# Fitting a minibinder to an SCO family protein

How do you grip a surface that mixes flexible methionines, tiny alanines, acidic side chains and exposed backbone? The greasy parts gain from being covered, while the polar parts need new partners for any water they give up. That is the problem posed by this site on an SCO family protein from Bacteroidota.

The target sequence, which may be a single domain: MKKTLFILCSILFIAFTACKNDSSKSSDEAIAYYCPMECEGDKTYDEPGSCPVCKMDLVPVETIAESERSADEISDLSIFNIKSTWTNQNGEDLQFEDLKGDVLVTVMIYTSCKAACPRLVADMRNIEERLSKSTKENVKMVLVSIDPKVDTPERLKAFAEENYMDKHPWLFLRSSEDNTREFAAVVAVNYMKISPIDFSHSNIITVFNDQGEMVFQQEGLGVNSDATVQNIEKAVAAIQ

The starting minibinder, 76 residues long: MRVIPAFNLADYPPEVRELLERVFGDAQPVRLVDEDGTDYLIKPGRRRHVLEIAPDGTVRPIPRLPLAEYRRLRRV

Predicted structure:
């Protein structure tokens, strides 16, 4: 007798909510990941993973925490921790911390260089010409010798005049070989003497902010300098 | 007299060499060495990227190396 008609029907309202693994939290979009060796430059990812070039695990972009300091404190990452004495093209002594408050655009060169350094000088001049007059008031364009034995202050002065780099914002520096080697390591410039007058060396332009912290590097000769100019302008705009 | 670069891929195990070729390509990194034989290879980049290579071949990226370490580790 009677009756279980199982009514099946209307069931089918499959709640399609399952596909809402939506991470549209706009505040979380500030968390980005990048290759710890910057193998793809400034490229970032929204998720953890591996670098497609070097295969190392991607790391989060550091946004804060230990970098908050009073205006009087310098980071232990700042070049103003370099206490060595440098001599400019006018024979005047300084330390890097004497440049605090300016954005520094640095390159390493030697005056006897006939090939790569003319192109590096042209790159530095191109960058300077693209900066507004107001931006340049807070910028130094700094050429650091890798050959201090030959590059005396007088020789740097003559080189500056010959290249129309003898006024603000241009600065030429030399020091001892040991001090040169230290700075080169900080800016990741490898150099090696290959003859009595020539070096093999890295072609790197480095931007430091007004607190002496590295914010950008451009590698290569005659490359597009849009990113370098943008990072200089950003660093100047951040000066307090 | 010959000047020999401080960085030589033959100094490293095969698996480490493959990594170094991917990271540096043909570039010659700055090499700093600790007293225990740990290598620090420096690549150009926004954050002064350093690759630490222990004597046992363990490799670690160090995205933040304090400036005092560059002076203390300078040895090549």

All structures and binding effects here are computed, not measured.

At the start, the binder's first helix and its third and fourth strands gather around target M37 and M56. Its first two strands and second helix meet the target stretch from A185 to N190. Each mutant is built on the best design so far, the baseline, and compared with it.

## P29L + V30I

Following P29L + V30I, the binder is predicted to hold the target much less tightly. Binder V30 lies against target A185, A188, V189 and N190, but I30 keeps only A185, and position 29 loses its backbone hydrogen bond to target N190. The whole pose shifts, suggesting that one or both larger side chains fit poorly. Neither swap is kept.

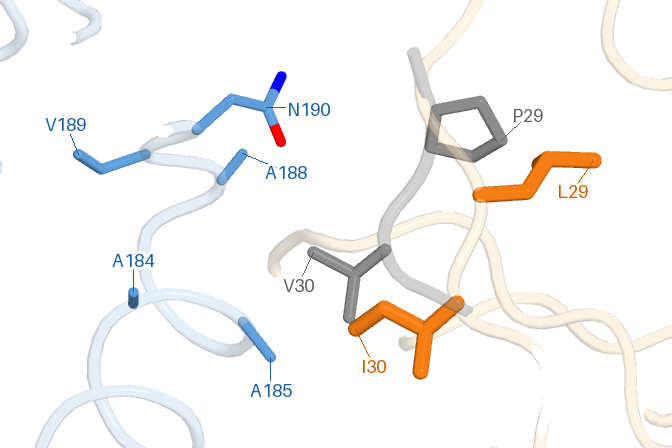
Binder V30I and P29L beside target A185 and A188 to N190, with old side chains gray, new ones orange and target residues blue. Each close-up shows one of several predicted models, with close polar atoms joined by dashes; some don't hold up in repeat predictions, and the text doesn't count them.

## K43N + P44S + L51V

Computed binding by the K43N + P44S + L51V mutant trails the baseline badly. Beforehand, binder K43 hydrogen-bonds to the backbone of target M37, binder P44 touches target A188 and I204, and binder L51 covers target M37 and M56. All three swaps remove nonpolar surface, which may matter, but the mutant has no reliable pose to inspect.

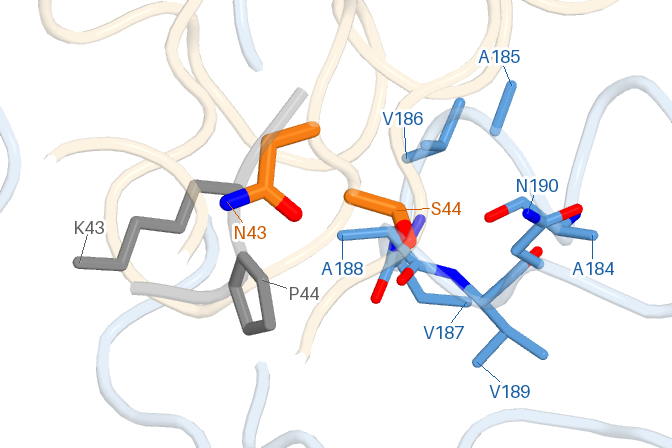
Binder P44S and K43N, laid onto the earlier pose, beside target A184 to N190.

## P29S + L32M

The binder is altered by P29S + L32M, and its predicted grip stays about as it was. Binder S29 only grazes target N190, losing the backbone hydrogen bond, while the longer M32 settles against target A185. Binder I4 picks up a backbone hydrogen bond to target N190, so gains and losses may cancel. The starting design remains the baseline.

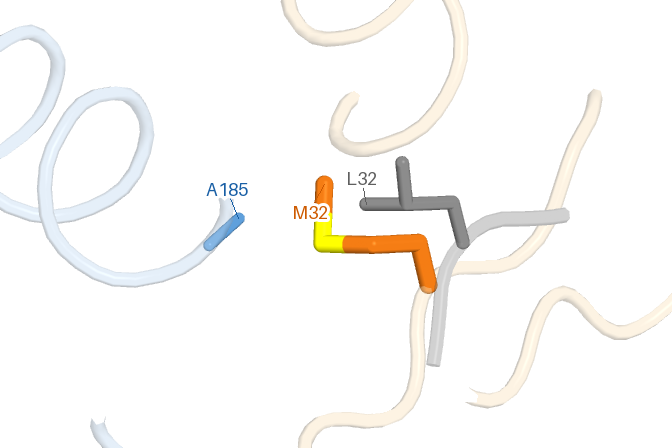
Binder L32M beside target A185.

## V30F + Y70L

All told, the V30F + Y70L mutant is expected to bind more weakly. Binder F30 keeps valine's partners and adds target A184, but L70 hardly reaches target A185 and V186, which the tyrosine covers. The cost could come from crowding at position 30, lost coverage at 70, or both.

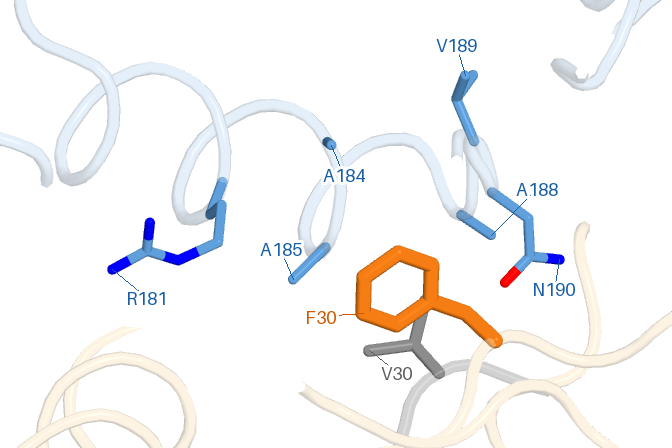
Binder V30F with target A184, A185 and A188 to N190.

## V30F + P61M

Versus the baseline, V30F + P61M is predicted to be the weaker binder. Binder F30 again adds target A184, and M61 adds target M37 to proline's partners, P36 and M56. Yet the pose shifts, parting binder K43 from target M37 and binder P44 from target A188. The extra bulk seems to buy local contact at the expense of fit elsewhere.

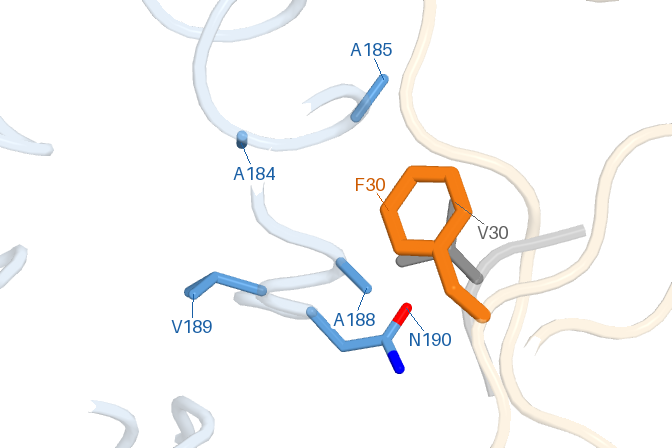
Binder V30F beside target A184, A185, A188, V189 and N190.

## A6F + T58S

Following A6F + T58S, the binder is expected to hold the target more tightly. Neither position makes steady contact before or after, and binder H49 even loses a hydrogen bond to the backbone of target P36, so the contacts don't explain the gain. Both swaps enter the baseline.

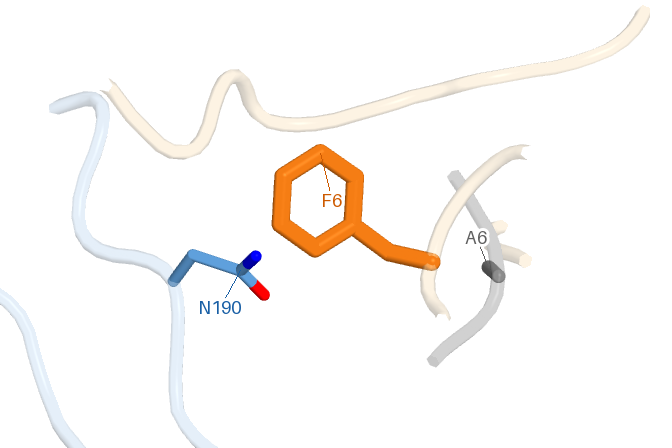
Binder A6F with target N190.

## R22Y + I42V

Modelled binding by the R22Y + I42V mutant falls far behind the baseline. Binder R22 stretches along target V53, C54 and K55. Tyrosine keeps V53 but turns toward target C39, hydrogen-bonding to its backbone, while binder L19 and V23 lose target M56 and C54, respectively. Since binder V42 still touches target A188, a poorly seated first helix is the likelier cause.

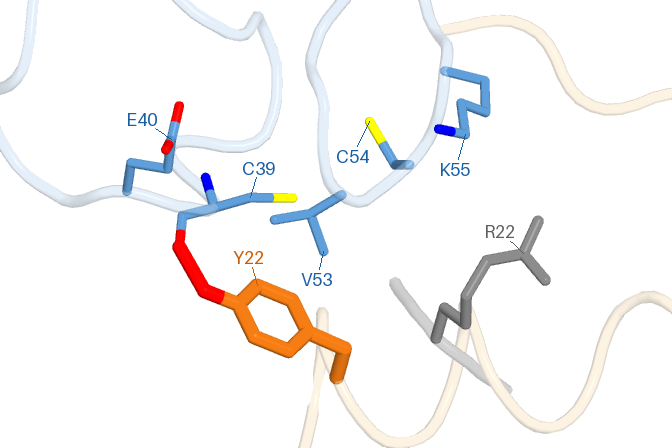
Binder R22Y among target C39, V53, C54 and K55.

## I4P + K43P + R75A

The binder is altered by I4P + K43P + R75A, and its computed grip tightens. Binder P43 gives up lysine's hydrogen bond to target M37 but still rests against it. Binder P4 just brushes target M192, and position 75 makes no steady contact either way.

Meanwhile, binder F6 now lies against target N190, Y191 and S200. Proline restricts the backbone, so P4 may help present that ring, though no swap is tested alone. All three join the baseline.

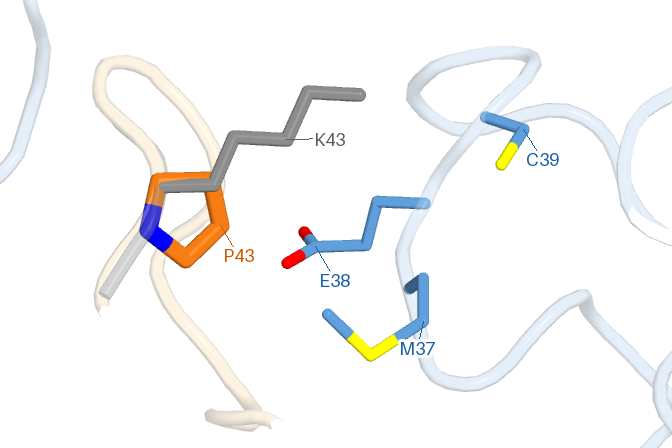
Binder K43P beside target M37, E38 and C39.

## V50R + P61L

All told, the V50R + P61L mutant is predicted to bind far more weakly. Binder position 50 loses its faint touch on target M37, while L61 reaches that methionine and keeps target P36 and M56. These small changes hardly explain the drop. A new charge in one strand, or a lost proline in the next, may disturb the binder's own shape.

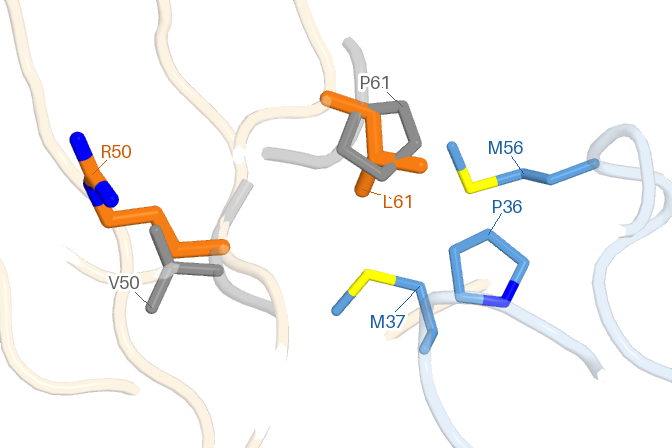
Binder P61L and V50R with target P36, M37 and M56.

## P61Y + Y70H

Versus the baseline, P61Y + Y70H is expected to be much the weaker binder. Binder Y61 extends its contacts to target V59, but the smaller, more polar H70 lets go of target A185 and V186. Binder P44 also leaves target A188 and I204. Uncovering these nonpolar residues plausibly outweighs anything the new tyrosine adds.

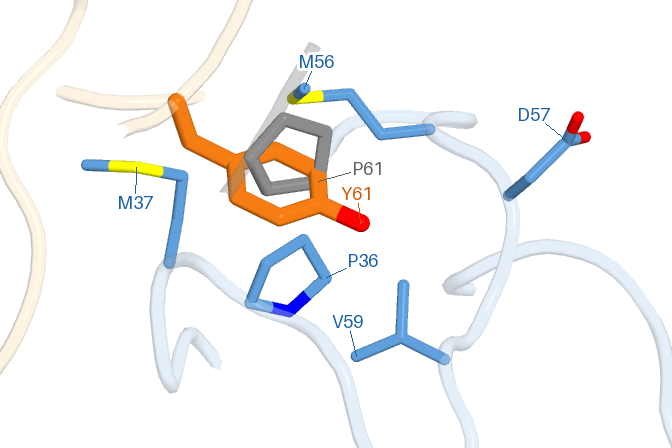
Binder P61Y with target P36, M56 and V59.

## V3M + P4A + I42V

Following V3M + P4A + I42V, the binder is predicted to hold on about as tightly as the baseline. Binder M3 makes firmer contact with target S200, while positions 4 and 42 stay at the fringe. Binder L32 and P44 lose nonpolar contacts, perhaps offsetting that gain. Proline at position 4 appears dispensable here, but the baseline stands.

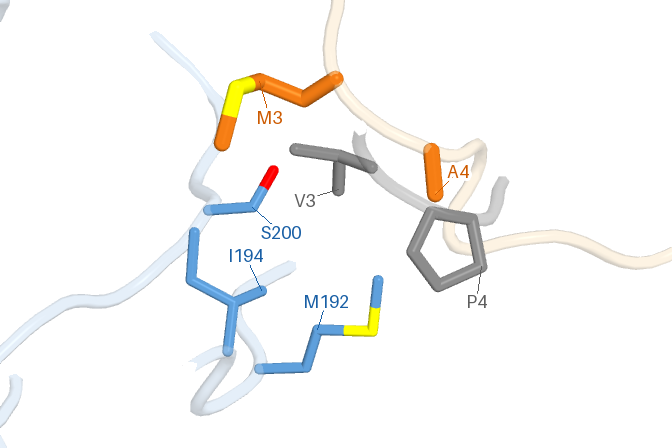
Binder V3M and P4A near target M192, I194 and S200.

## F6D + V30Y

Predicted binding by the F6D + V30Y mutant trails the baseline. Binder F6 spreads over target N190, Y191, M192, S200 and H201, whereas the short, charged aspartate merely skims N190 and M192. Binder Y30 adds target A184 and N190, but binder L32 loses target A185. The missing ring at 6 and the added bulk at 30 are both plausible causes.

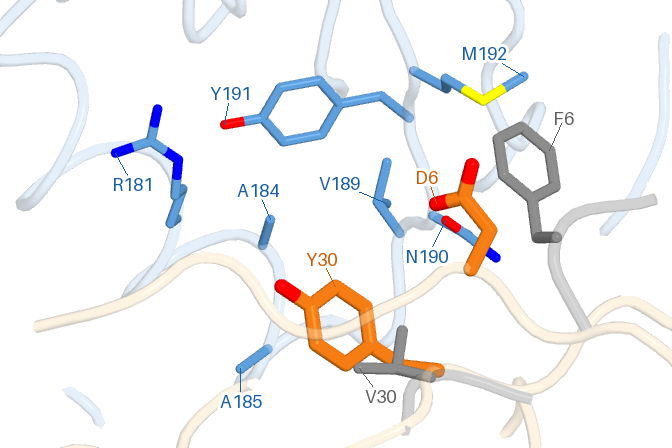
Binder V30Y and F6D beside target A184, A185 and V189 to M192.

## R46P + L51V

The binder is altered by R46P + L51V, leaving its modelled grip essentially unchanged. Binder position 46 trades target M37 and E38 for target M214, V215 and F216, a nonpolar stretch that could suit proline. Binder V51 still reaches target M37 and M56, which hints that the earlier K43N + P44S + L51V result owes more to its loop swaps. Neither swap is carried forward.

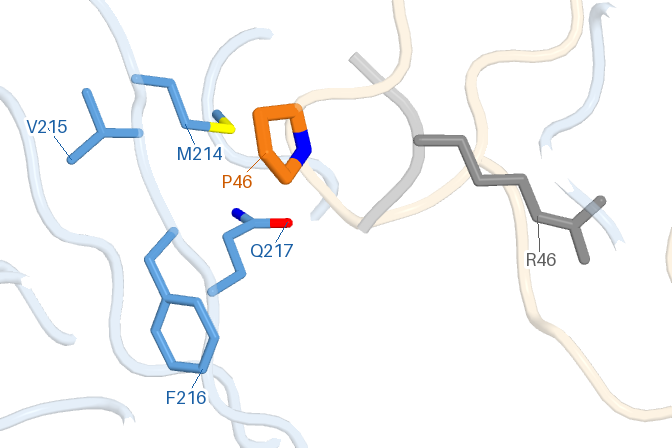
Binder R46P beside target M214 to Q217, with the old binder laid onto the new pose.

## I42V + P44F + R71E

All told, the I42V + P44F + R71E mutant is computed to bind more weakly. Binder F44 leaves target A188 and adds target Q217 and Q218, while V42 remains marginal. Binder E71 puts a negative charge near target E182, which the arginine touches lightly. Charge repulsion and a rearranged loop could each contribute.

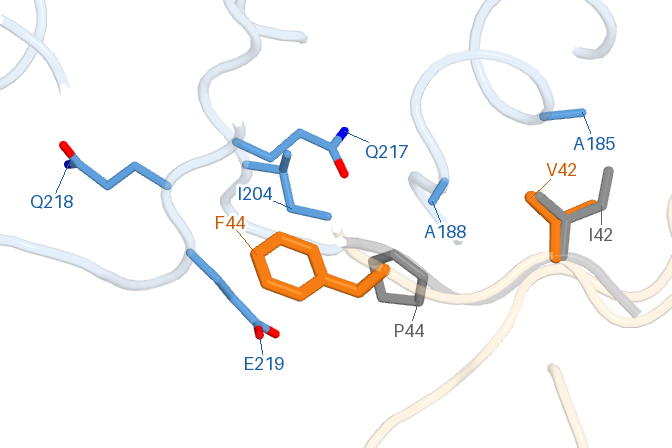
Binder P44F and I42V with target A188, I204 and Q217 to E219.

## L19Y + R64P

Versus the baseline, L19Y + R64P is predicted to be about as good a binder. Binder position 19 still meets target M56, and position 64 still meets target L77. These spots may simply need some hydrocarbon surface, which old and new side chains both supply. The baseline is unchanged.

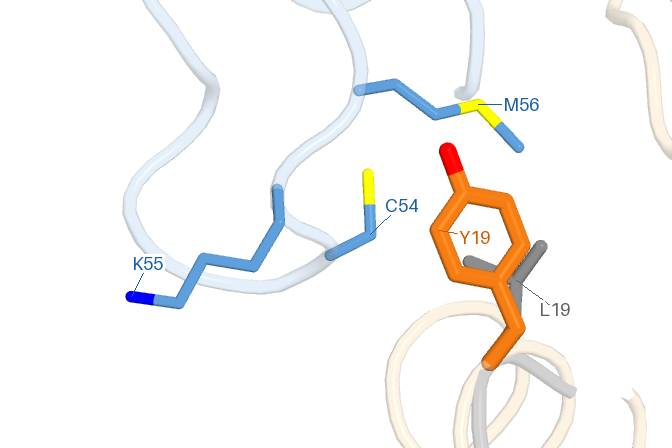
Binder L19Y beside target C54, K55 and M56.

## F6D + L67A

Following F6D + L67A, the binder is expected to hold the target less tightly. Binder D6 again forfeits the ring's broad contact. Binder A67 keeps its backbone hydrogen bond with target D76 and still touches target I82, but falls short of target L77, I79 and V186. Either loss of nonpolar contact could account for the decline.

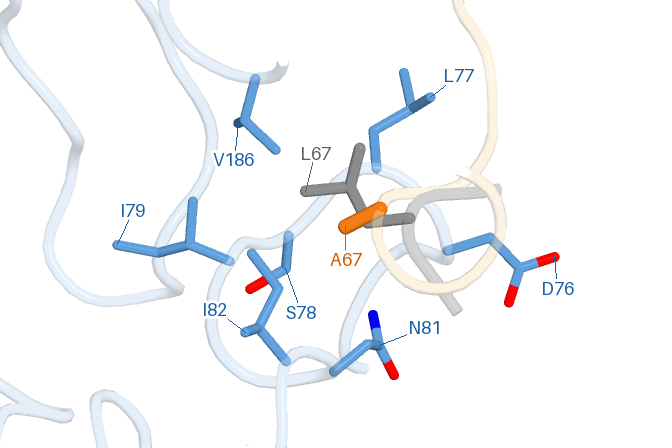
Binder L67A among target D76, L77, I79, I82 and V186.

## L32V + G45T

Computed binding by the L32V + G45T mutant surpasses the baseline. Binder T45 retains glycine's backbone hydrogen bond to target Q217 and now also nestles against that residue. The shorter binder V32 eases away from target A185, while binder V30 regains target N190 and the backbone of binder R71 hydrogen-bonds to target E182. Added contact at 45 or reduced bulk at 32 may improve the seating, and both swaps are kept.

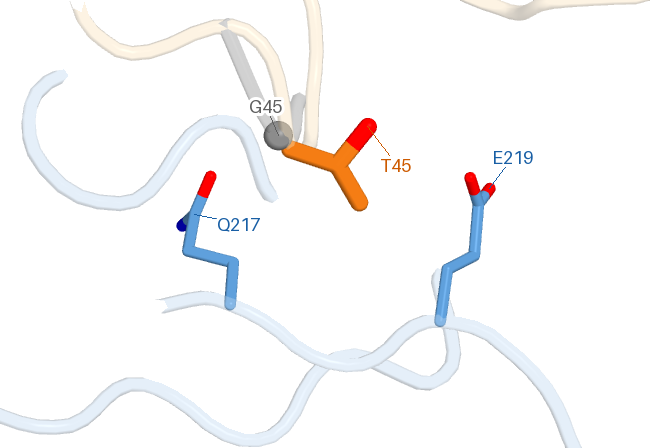
Binder G45T beside target Q217 and E219.

## The design with I4P + A6F + L32V + K43P + G45T + T58S + R75A

These seven swaps give the best design overall. It is predicted to bind far better than the start, with a confidently modelled interface.

Its sequence: MRVPPFFNLADYPPEVRELLERVFGDAQPVRVVDEDGTDYLIPPTRRRHVLEIAPDGSVRPIPRLPLAEYRRLRAV

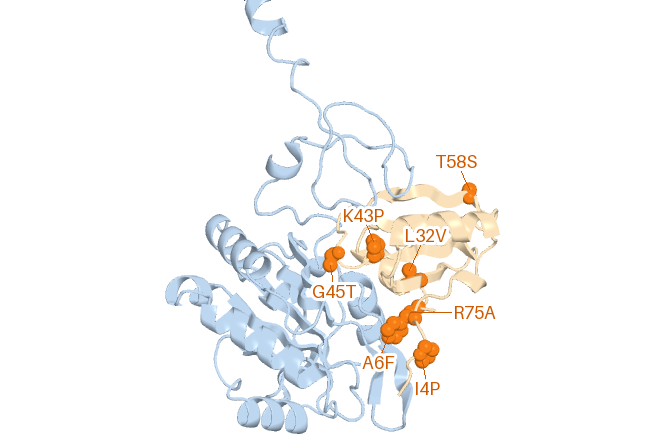
The whole final complex, with the target pale blue, the binder pale orange and side chains that differ from the start as orange spheres.

## What this target wants

The predictions favor close nonpolar contact supported by backbone hydrogen bonds. Because every mutant combines swaps, preferences at single positions remain inferences.

Around target A185 to M192, they favor a compact valine at binder position 30, proline at 44, and aromatic rings at 6 and 70, namely phenylalanine and tyrosine. A full-sized leucine at binder position 67 reaches the greasy cluster of target L77, I79, I82 and V186. Threonine at binder position 45 suits target Q217.

Around target M37 and M56, they favor the long arginine at binder position 22, proline at 61 and aliphatic side chains at 23 and 51, with leucine or valine serving at the latter. Binder positions 19, 46 and 64 appear more forgiving.

The changes to avoid are those seen in mutants with weaker predicted binding: enlarging binder V30 or P61, replacing P44 or R22, removing the ring at 6, shrinking Y70 or L67, and placing an acid next to target E182. Larger side chains at 30 and 61 often touch more of the target, yet no mutant carrying one is predicted to match its baseline.